Mutating a minibinder against an SMI1/KNR4 family protein

The surface covered on the target, an SMI1/KNR4 family protein from Bacillales, comprised a hydrophobic patch between helices and strands, its polar rim, and a strand edge near the C-terminus. The 82-residue starting binder laid its second helix across the patch and paired its third strand with that edge. All structures and binding outcomes were predictions from modelled interfaces, not measurements.

Target sequence: MSWSNYERALILLEQNKEECDFVGERSELLIDKAEKELGIKFSKMYRHFLNSFGAGNFGSQEIYGVLQDDFENSSVPDAIWYTLTERKETGLPDKFLII

Starting binder, the first parent sequence: MTITTKDGITVIFDDEDAAIEATFTVESEKTRQKILTLLEQLVSQFENDEDNDEDLDDISPDVAGVIAGALIALDFLKENNQ

The two are predicted to dock like this:
Amino acid sequence: MSWSNYERALILLEQNKEECDFVGERSELLIDKAEKELGIKFSKMYRHFLNSFGAGNFGSQEIYGVLQDDFENSSVPDAIWYTLTERKETGLPDKFLII
Amino acid sequence: MTITTKDGITVIFDDEDAAIEATFTVESEKTRQKILTLLEQLVSQFENDEDNDEDLDDISPDVAGVIAGALIALDFLKENNQ
């Protein structure tokens, strides 16, 4: 399935770590708080990304994740903060997650 | 599923119960075409439930980031709608 392709992409990122910038591992507790804050169930693949990398850059590509548990006072690339901000400012439906 | 290519490439997957958006940086028109081709491949593999692995050994961090982001978005929709 697509999981094997995801794992291969992560292996390539590990081999090129010097061109990447990640905030680092996030605990399951923090990830659970993020889910509850948005009211969205995260997929296994996104949870793995958050747990392993947190958020950050793959060269010029940035994947938003979870920075901290004070979601309202966070910033780019915090996906929780960004999604909440879009809900407030644009009326983004609650089912949306932006990464 | 919607792919918007205005300033970068935005992949938006939405349905009744869930939606996810990922945006990828495009630095040149050549890069745009490479990313669009890759996204088309990944979407096709996802829609056909395939584990068709092309050789990824010669891939830059930018391309790897696109693959990771796209797969995360596709997997998110699958798990929340299945």

1. Predicted affinity following D17Y, D53H and D75Y turned out far lower. Binder Asp75 had hydrogen-bonded to target Ser43 and the Met45 backbone, at a helix start well suited to a carboxylate. Binder Asp53 had bonded to target Ser4, while Asp17 contributed little. Losing those bonds may explain why the design could not be placed reliably.

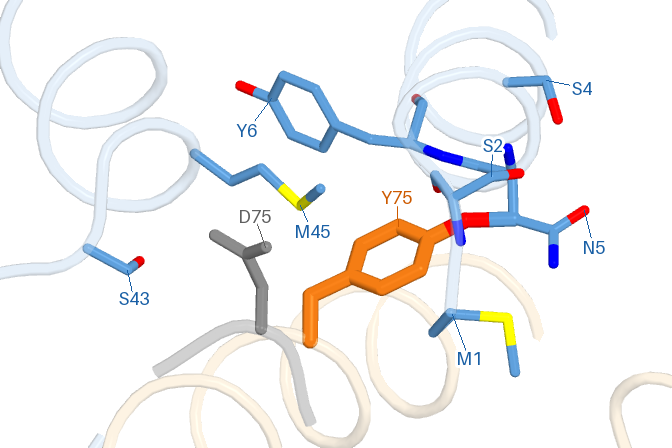
D75Y near target Ser43 and Met45, with the old side chain gray, the new one orange and target residues blue. Dashes in these pictures mark polar contacts in a single prediction; the text counts only contacts that most of the models share.

2. After D14V, D17A and I67T, computed affinity was far lower, with no trustworthy binding geometry. Both aspartates had grazed target Lys95, and helical Ile67 of the binder had rested on target Ala9. Charge attraction and hydrophobic cover probably both suffered.

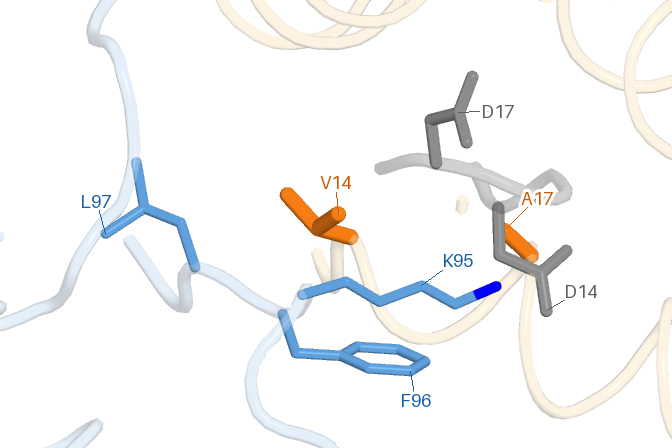
D14V and D17A overlaid on the parent pose, beside target Lys95 and Phe96.

3. The L56Y, A68V and G69A design was predicted to bind better and became the parent sequence. In the binder helix, Val68 kept target Tyr6 and Phe58 and added Ile63, against which the new alanine also settled. Better filling of the patch plausibly outweighed the loop's lost contact between binder position 56 and target Arg8.

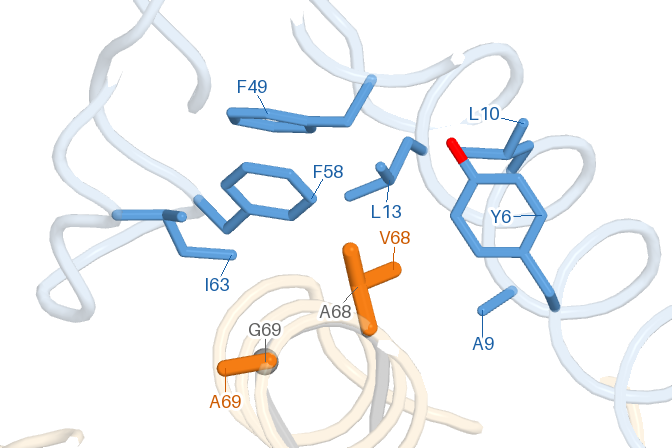
A68V and G69A among target Tyr6, Phe58 and Ile63.

4. In a word, the prediction for E16K, D51P and V66L was worse. Binder loop residue Pro51 gained target Met1, but the helix's new leucine only skimmed target Gln61, where valine had packed. That loosening, or placing a lysine near target Lys95, may have been responsible.

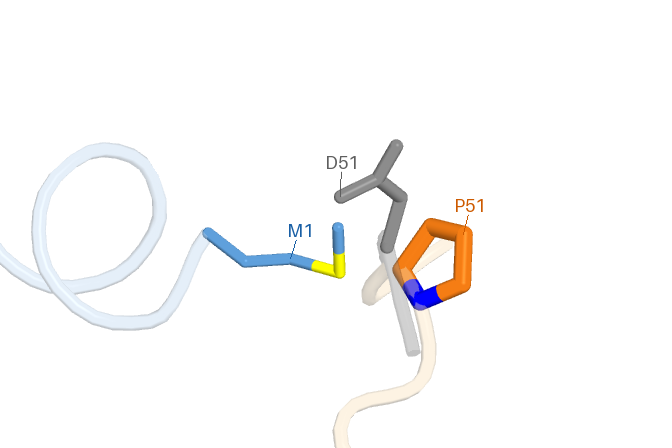
D51P beside target Met1.

5. What E50F, I59F, D62M and D75S did to modelled binding was reduce it. Binder Met62 gave up the hydrogen bonds to target Ser60, while binder Ser75 kept target Ser43 but lost the Met45 backbone bond. Both phenylalanines lay near target Leu12, and the binder shifted, suggesting weaker polar anchoring at both ends of its helix.

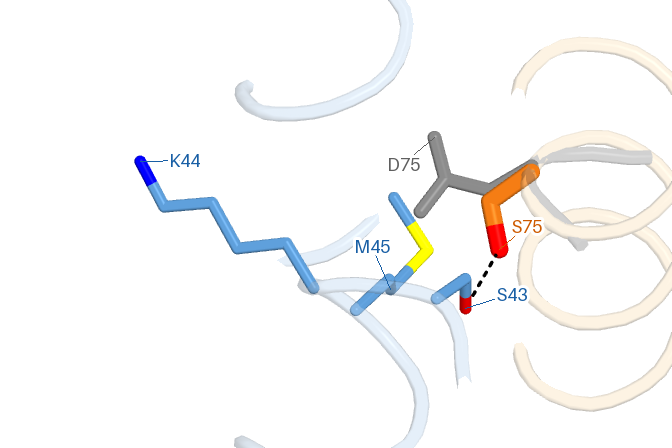
D75S beside target Ser43, Lys44 and Met45.

6. E16W, T25Q and P61H gave a far looser predicted binder than the parent sequence, with uncertain placement. Binder Thr25 had hydrogen-bonded to the target Ser60 backbone, and binder Pro61, early in the helix, had sat against target Asn16 and Glu19. Larger residues may not have fitted these spots.

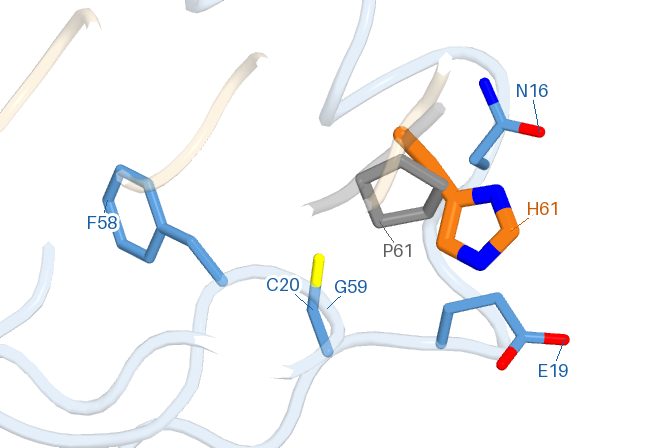
P61H near target Asn16 and Glu19.

7. Computed affinity following D14E, I20T, D62I and D75N turned out far lower, and no dependable complex emerged. The replaced residues had supplied, respectively, a salt bridge to target Lys95, packing against Leu97 and Ile99, bonds to Ser60, and bonds to Ser43 and Met45. No single mutation could be blamed.

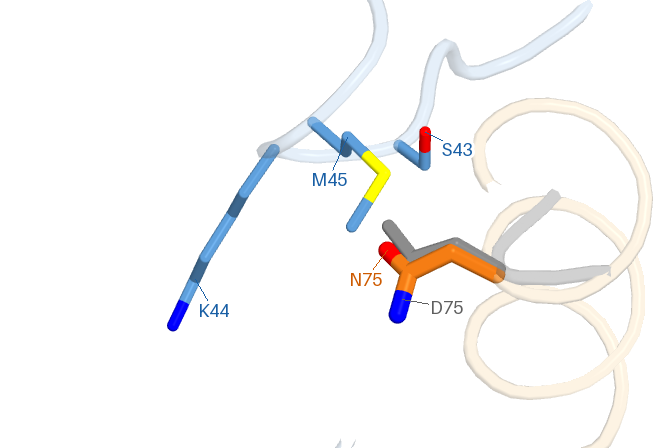
D75N beside target Ser43 and Met45.

8. After A22E, I67M, I72F and E79A, predicted affinity was much lower and the docking unresolved. Binder Ile72 had nestled among target Met45, Tyr46, Phe49 and Ile99, possibly too snug a space for a ring. The design also put a charge near target Ile99 and removed the salt bridge to target Lys41.

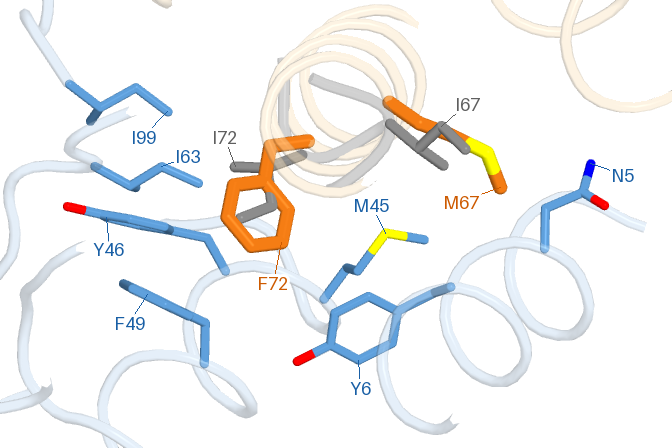
I72F and I67M with target Tyr6, Met45, Tyr46 and Phe49.

9. The D49G, V68A and E79K design was expected to bind worse. Binder Ala68 touched target Ala9, Leu12 and Phe58 but no longer reached Ile63, and the charge reversal broke the bridge to target Lys41. Either loss seemed a likelier cause than removing the binder's peripheral Asp49.

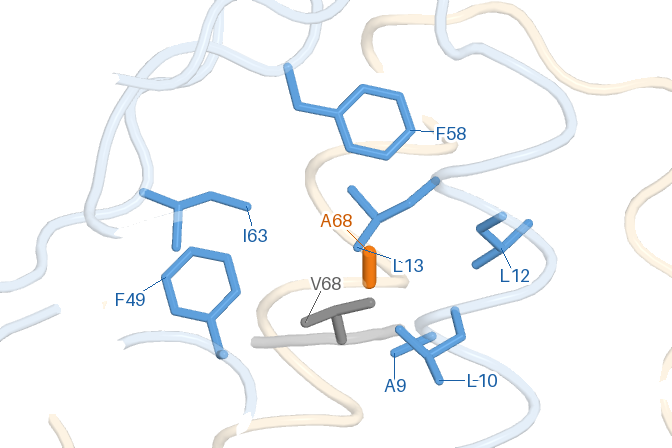
V68A among target Ala9, Phe58 and Ile63.

10. In brief, the prediction for I20M, E21V and V66N was far worse, with no credible arrangement. Binder Ile20 and Glu21 had paired with target Leu97 and Ile99, through side chain and backbone respectively, and binder Val66 had leaned on target Gln61. The new side chains may have disturbed the strand pairing.

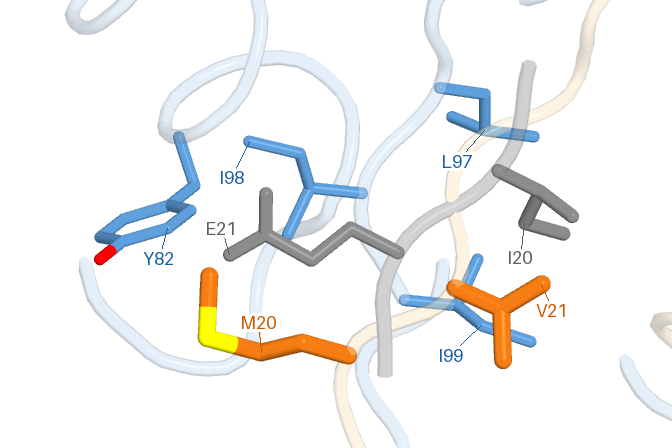
E21V and I20M along target Leu97, Ile98 and Ile99.

11. What G8K, N52E, Y56L and N80D did to predicted binding was improve it, making this the parent sequence. In the binder loop, restored Leu56 lay against target Arg8 and Leu12, and the new glutamate's backbone bonded to target Asn5. Binder Lys8 and Asp80 made no lasting contact, so a better-seated loop was the likeliest explanation.

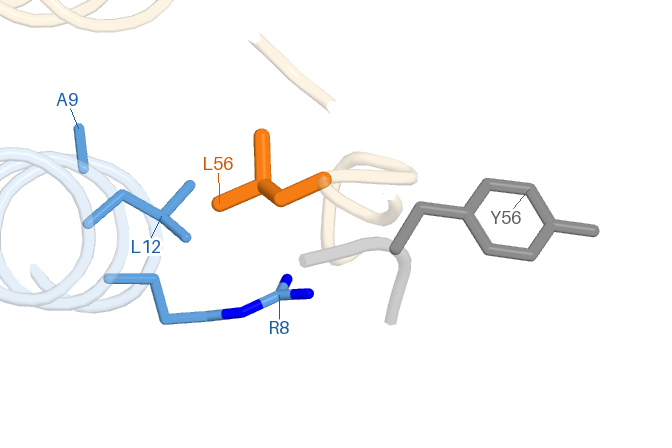
Y56L beside target Arg8 and Leu12.

12. A19L, V68Y and D75K produced a much looser binder in the model. Binder Leu19 preserved the strand pairing, and Tyr68 reached further, to target Leu10, Leu13 and Phe53, but the whole binder moved. Binder Lys75 lost the bonds to target Ser43 and Met45. Despite its added contacts, the tyrosine may have wedged the helix out of position.

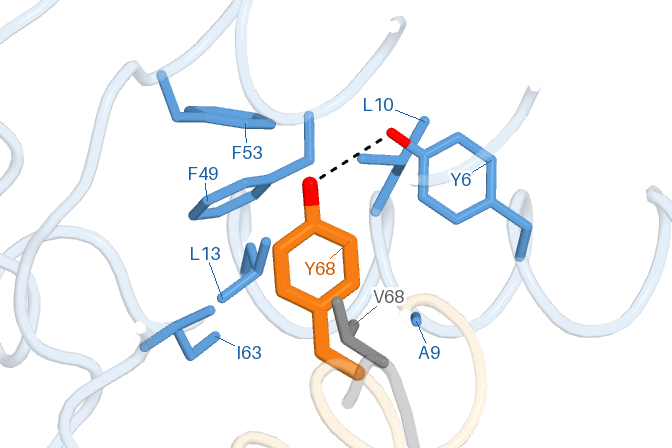
V68Y among target Tyr6, Leu10, Leu13 and Phe53.

13. Modelled affinity following I20E, E52R and I67V turned out far lower, leaving the complex undefined. Binder Ile20 had covered target Leu97 and Ile99, where burying a carboxylate would probably be costly. The charge reversal near target Asn5 and the shorter side chain over target Ala9 could also have contributed.

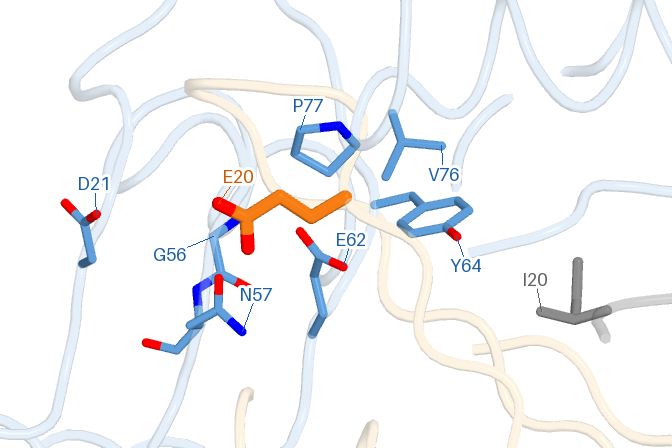
I20E overlaid on the parent pose, with target Asn57, Glu62 and Tyr64.

14. After E54P, D62T and L71F, expected affinity was lower. Binder Pro54 lost backbone bonds to target Asn5 and Arg8, and binder Thr62 bonded only to the backbone of target Ser60. Binder Phe71 gained target Met1 and Ala9 but left Met45. The new packing apparently did not repay these losses.

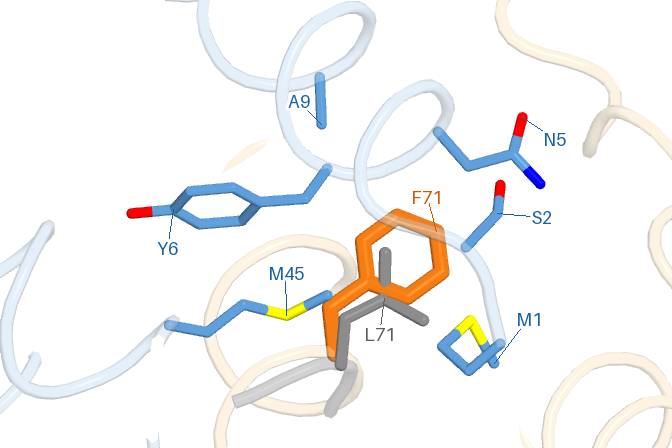
L71F near target Met1, Asn5, Tyr6 and Met45.

15. The G65A, L71K and F76Q design was computed to bind better and became the parent sequence. Along the binder helix, Ala65 met target Phe58 and Gln61. Binder Lys71 retained target Tyr6 and Met45 while bonding to the Ser2 backbone, and binder Gln76 bonded to the backbones of target Lys41 and Ser43. Long side chains with polar tips seemed to suit the rim, although no mutation was tested alone.

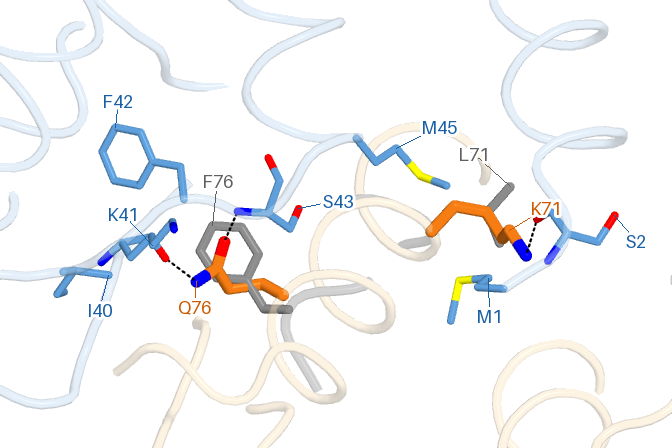
F76Q and L71K with target Ser2, Lys41, Ser43 and Met45.

16. Summed up, the prediction for A65E, I67L, I72Y and A73G was far worse, without a convincing bound structure. Glutamate replaced a small residue facing target Phe58, and tyrosine replaced the isoleucine beside target Tyr46 and Phe49. Buried charge, crowding and a helix-weakening glycine were all plausible causes.

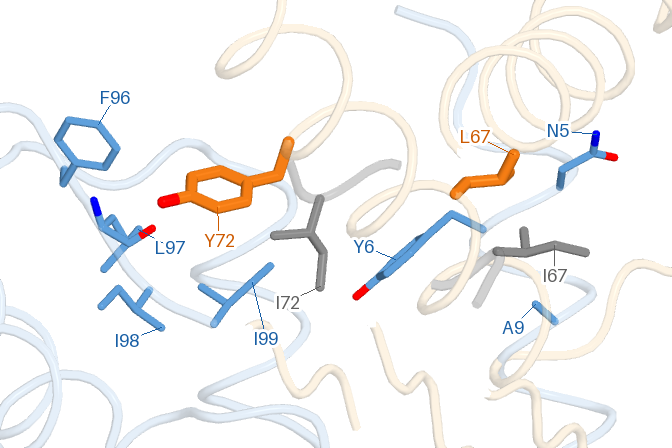
I72Y and I67L overlaid on the parent pose, near target Tyr6, Ala9 and Ile99.

17. What V43I, E52N and Q76F did to predicted binding was essentially nothing, and the parent sequence stayed. Binder Ile43 and Asn52 made no persistent contact. Binder Phe76 traded glutamine's hydrogen bonds for contact with target Tyr46, suggesting that either chemistry served and that glutamine alone might not explain design 15.

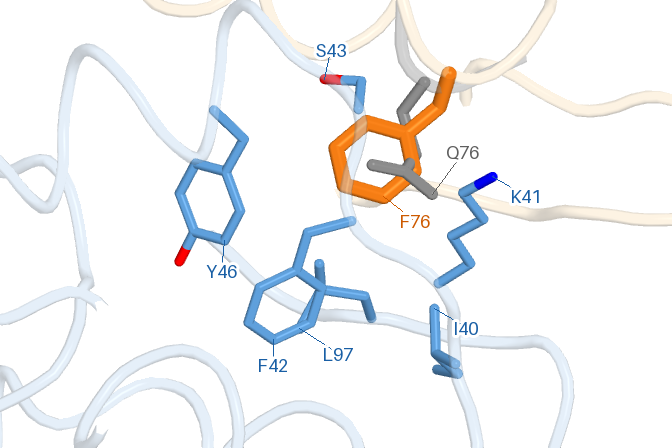
Q76F among target Phe42, Ser43, Tyr46 and Leu97.

Design 15 was the best overall, with a confidently modelled interface and far better predicted binding than the start. It carried G8K, N52E, G65A, A68V, G69A, L71K, F76Q and N80D.

Final sequence: MTITTKDKITVIFDDEDAAIEATFTVESEKTRQKILTLLEQLVSQFENDEDEDEDLDDISPDVAAVIVAAKIALDQLKEDNQ

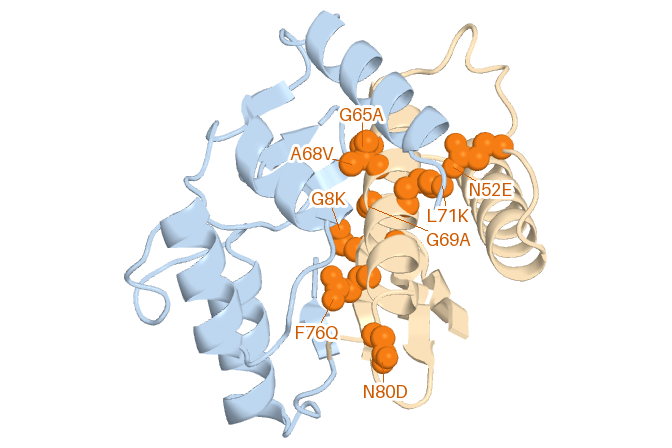
The final complex, with the target pale blue, the binder pale orange and side chains differing from the start as orange spheres.

Because mutations always came in groups, the preferences of individual positions remained inferences. The predictions favored compact hydrophobic residues on the binder's helical face: Ala65, Ile67, Val68, Ala69 and Ile72. They also favored binder Asp62 and Asp75 as anchors to target Ser60 and to target Ser43 and Met45. Binder Ala19 and Glu21 supplied backbone pairing, with hydrophobic Ile20 between them. At the rim, binder Leu56 and Lys71 were favored, and position 76 accepted glutamine or phenylalanine.

The predictions argued against aromatic rings at binder positions 68 and 72, and against replacing Ile20, Ile67 or either anchoring aspartate. Overall, they favored filling the target's hydrophobic patch a methyl group or two at a time while preserving the hydrogen bonds around it.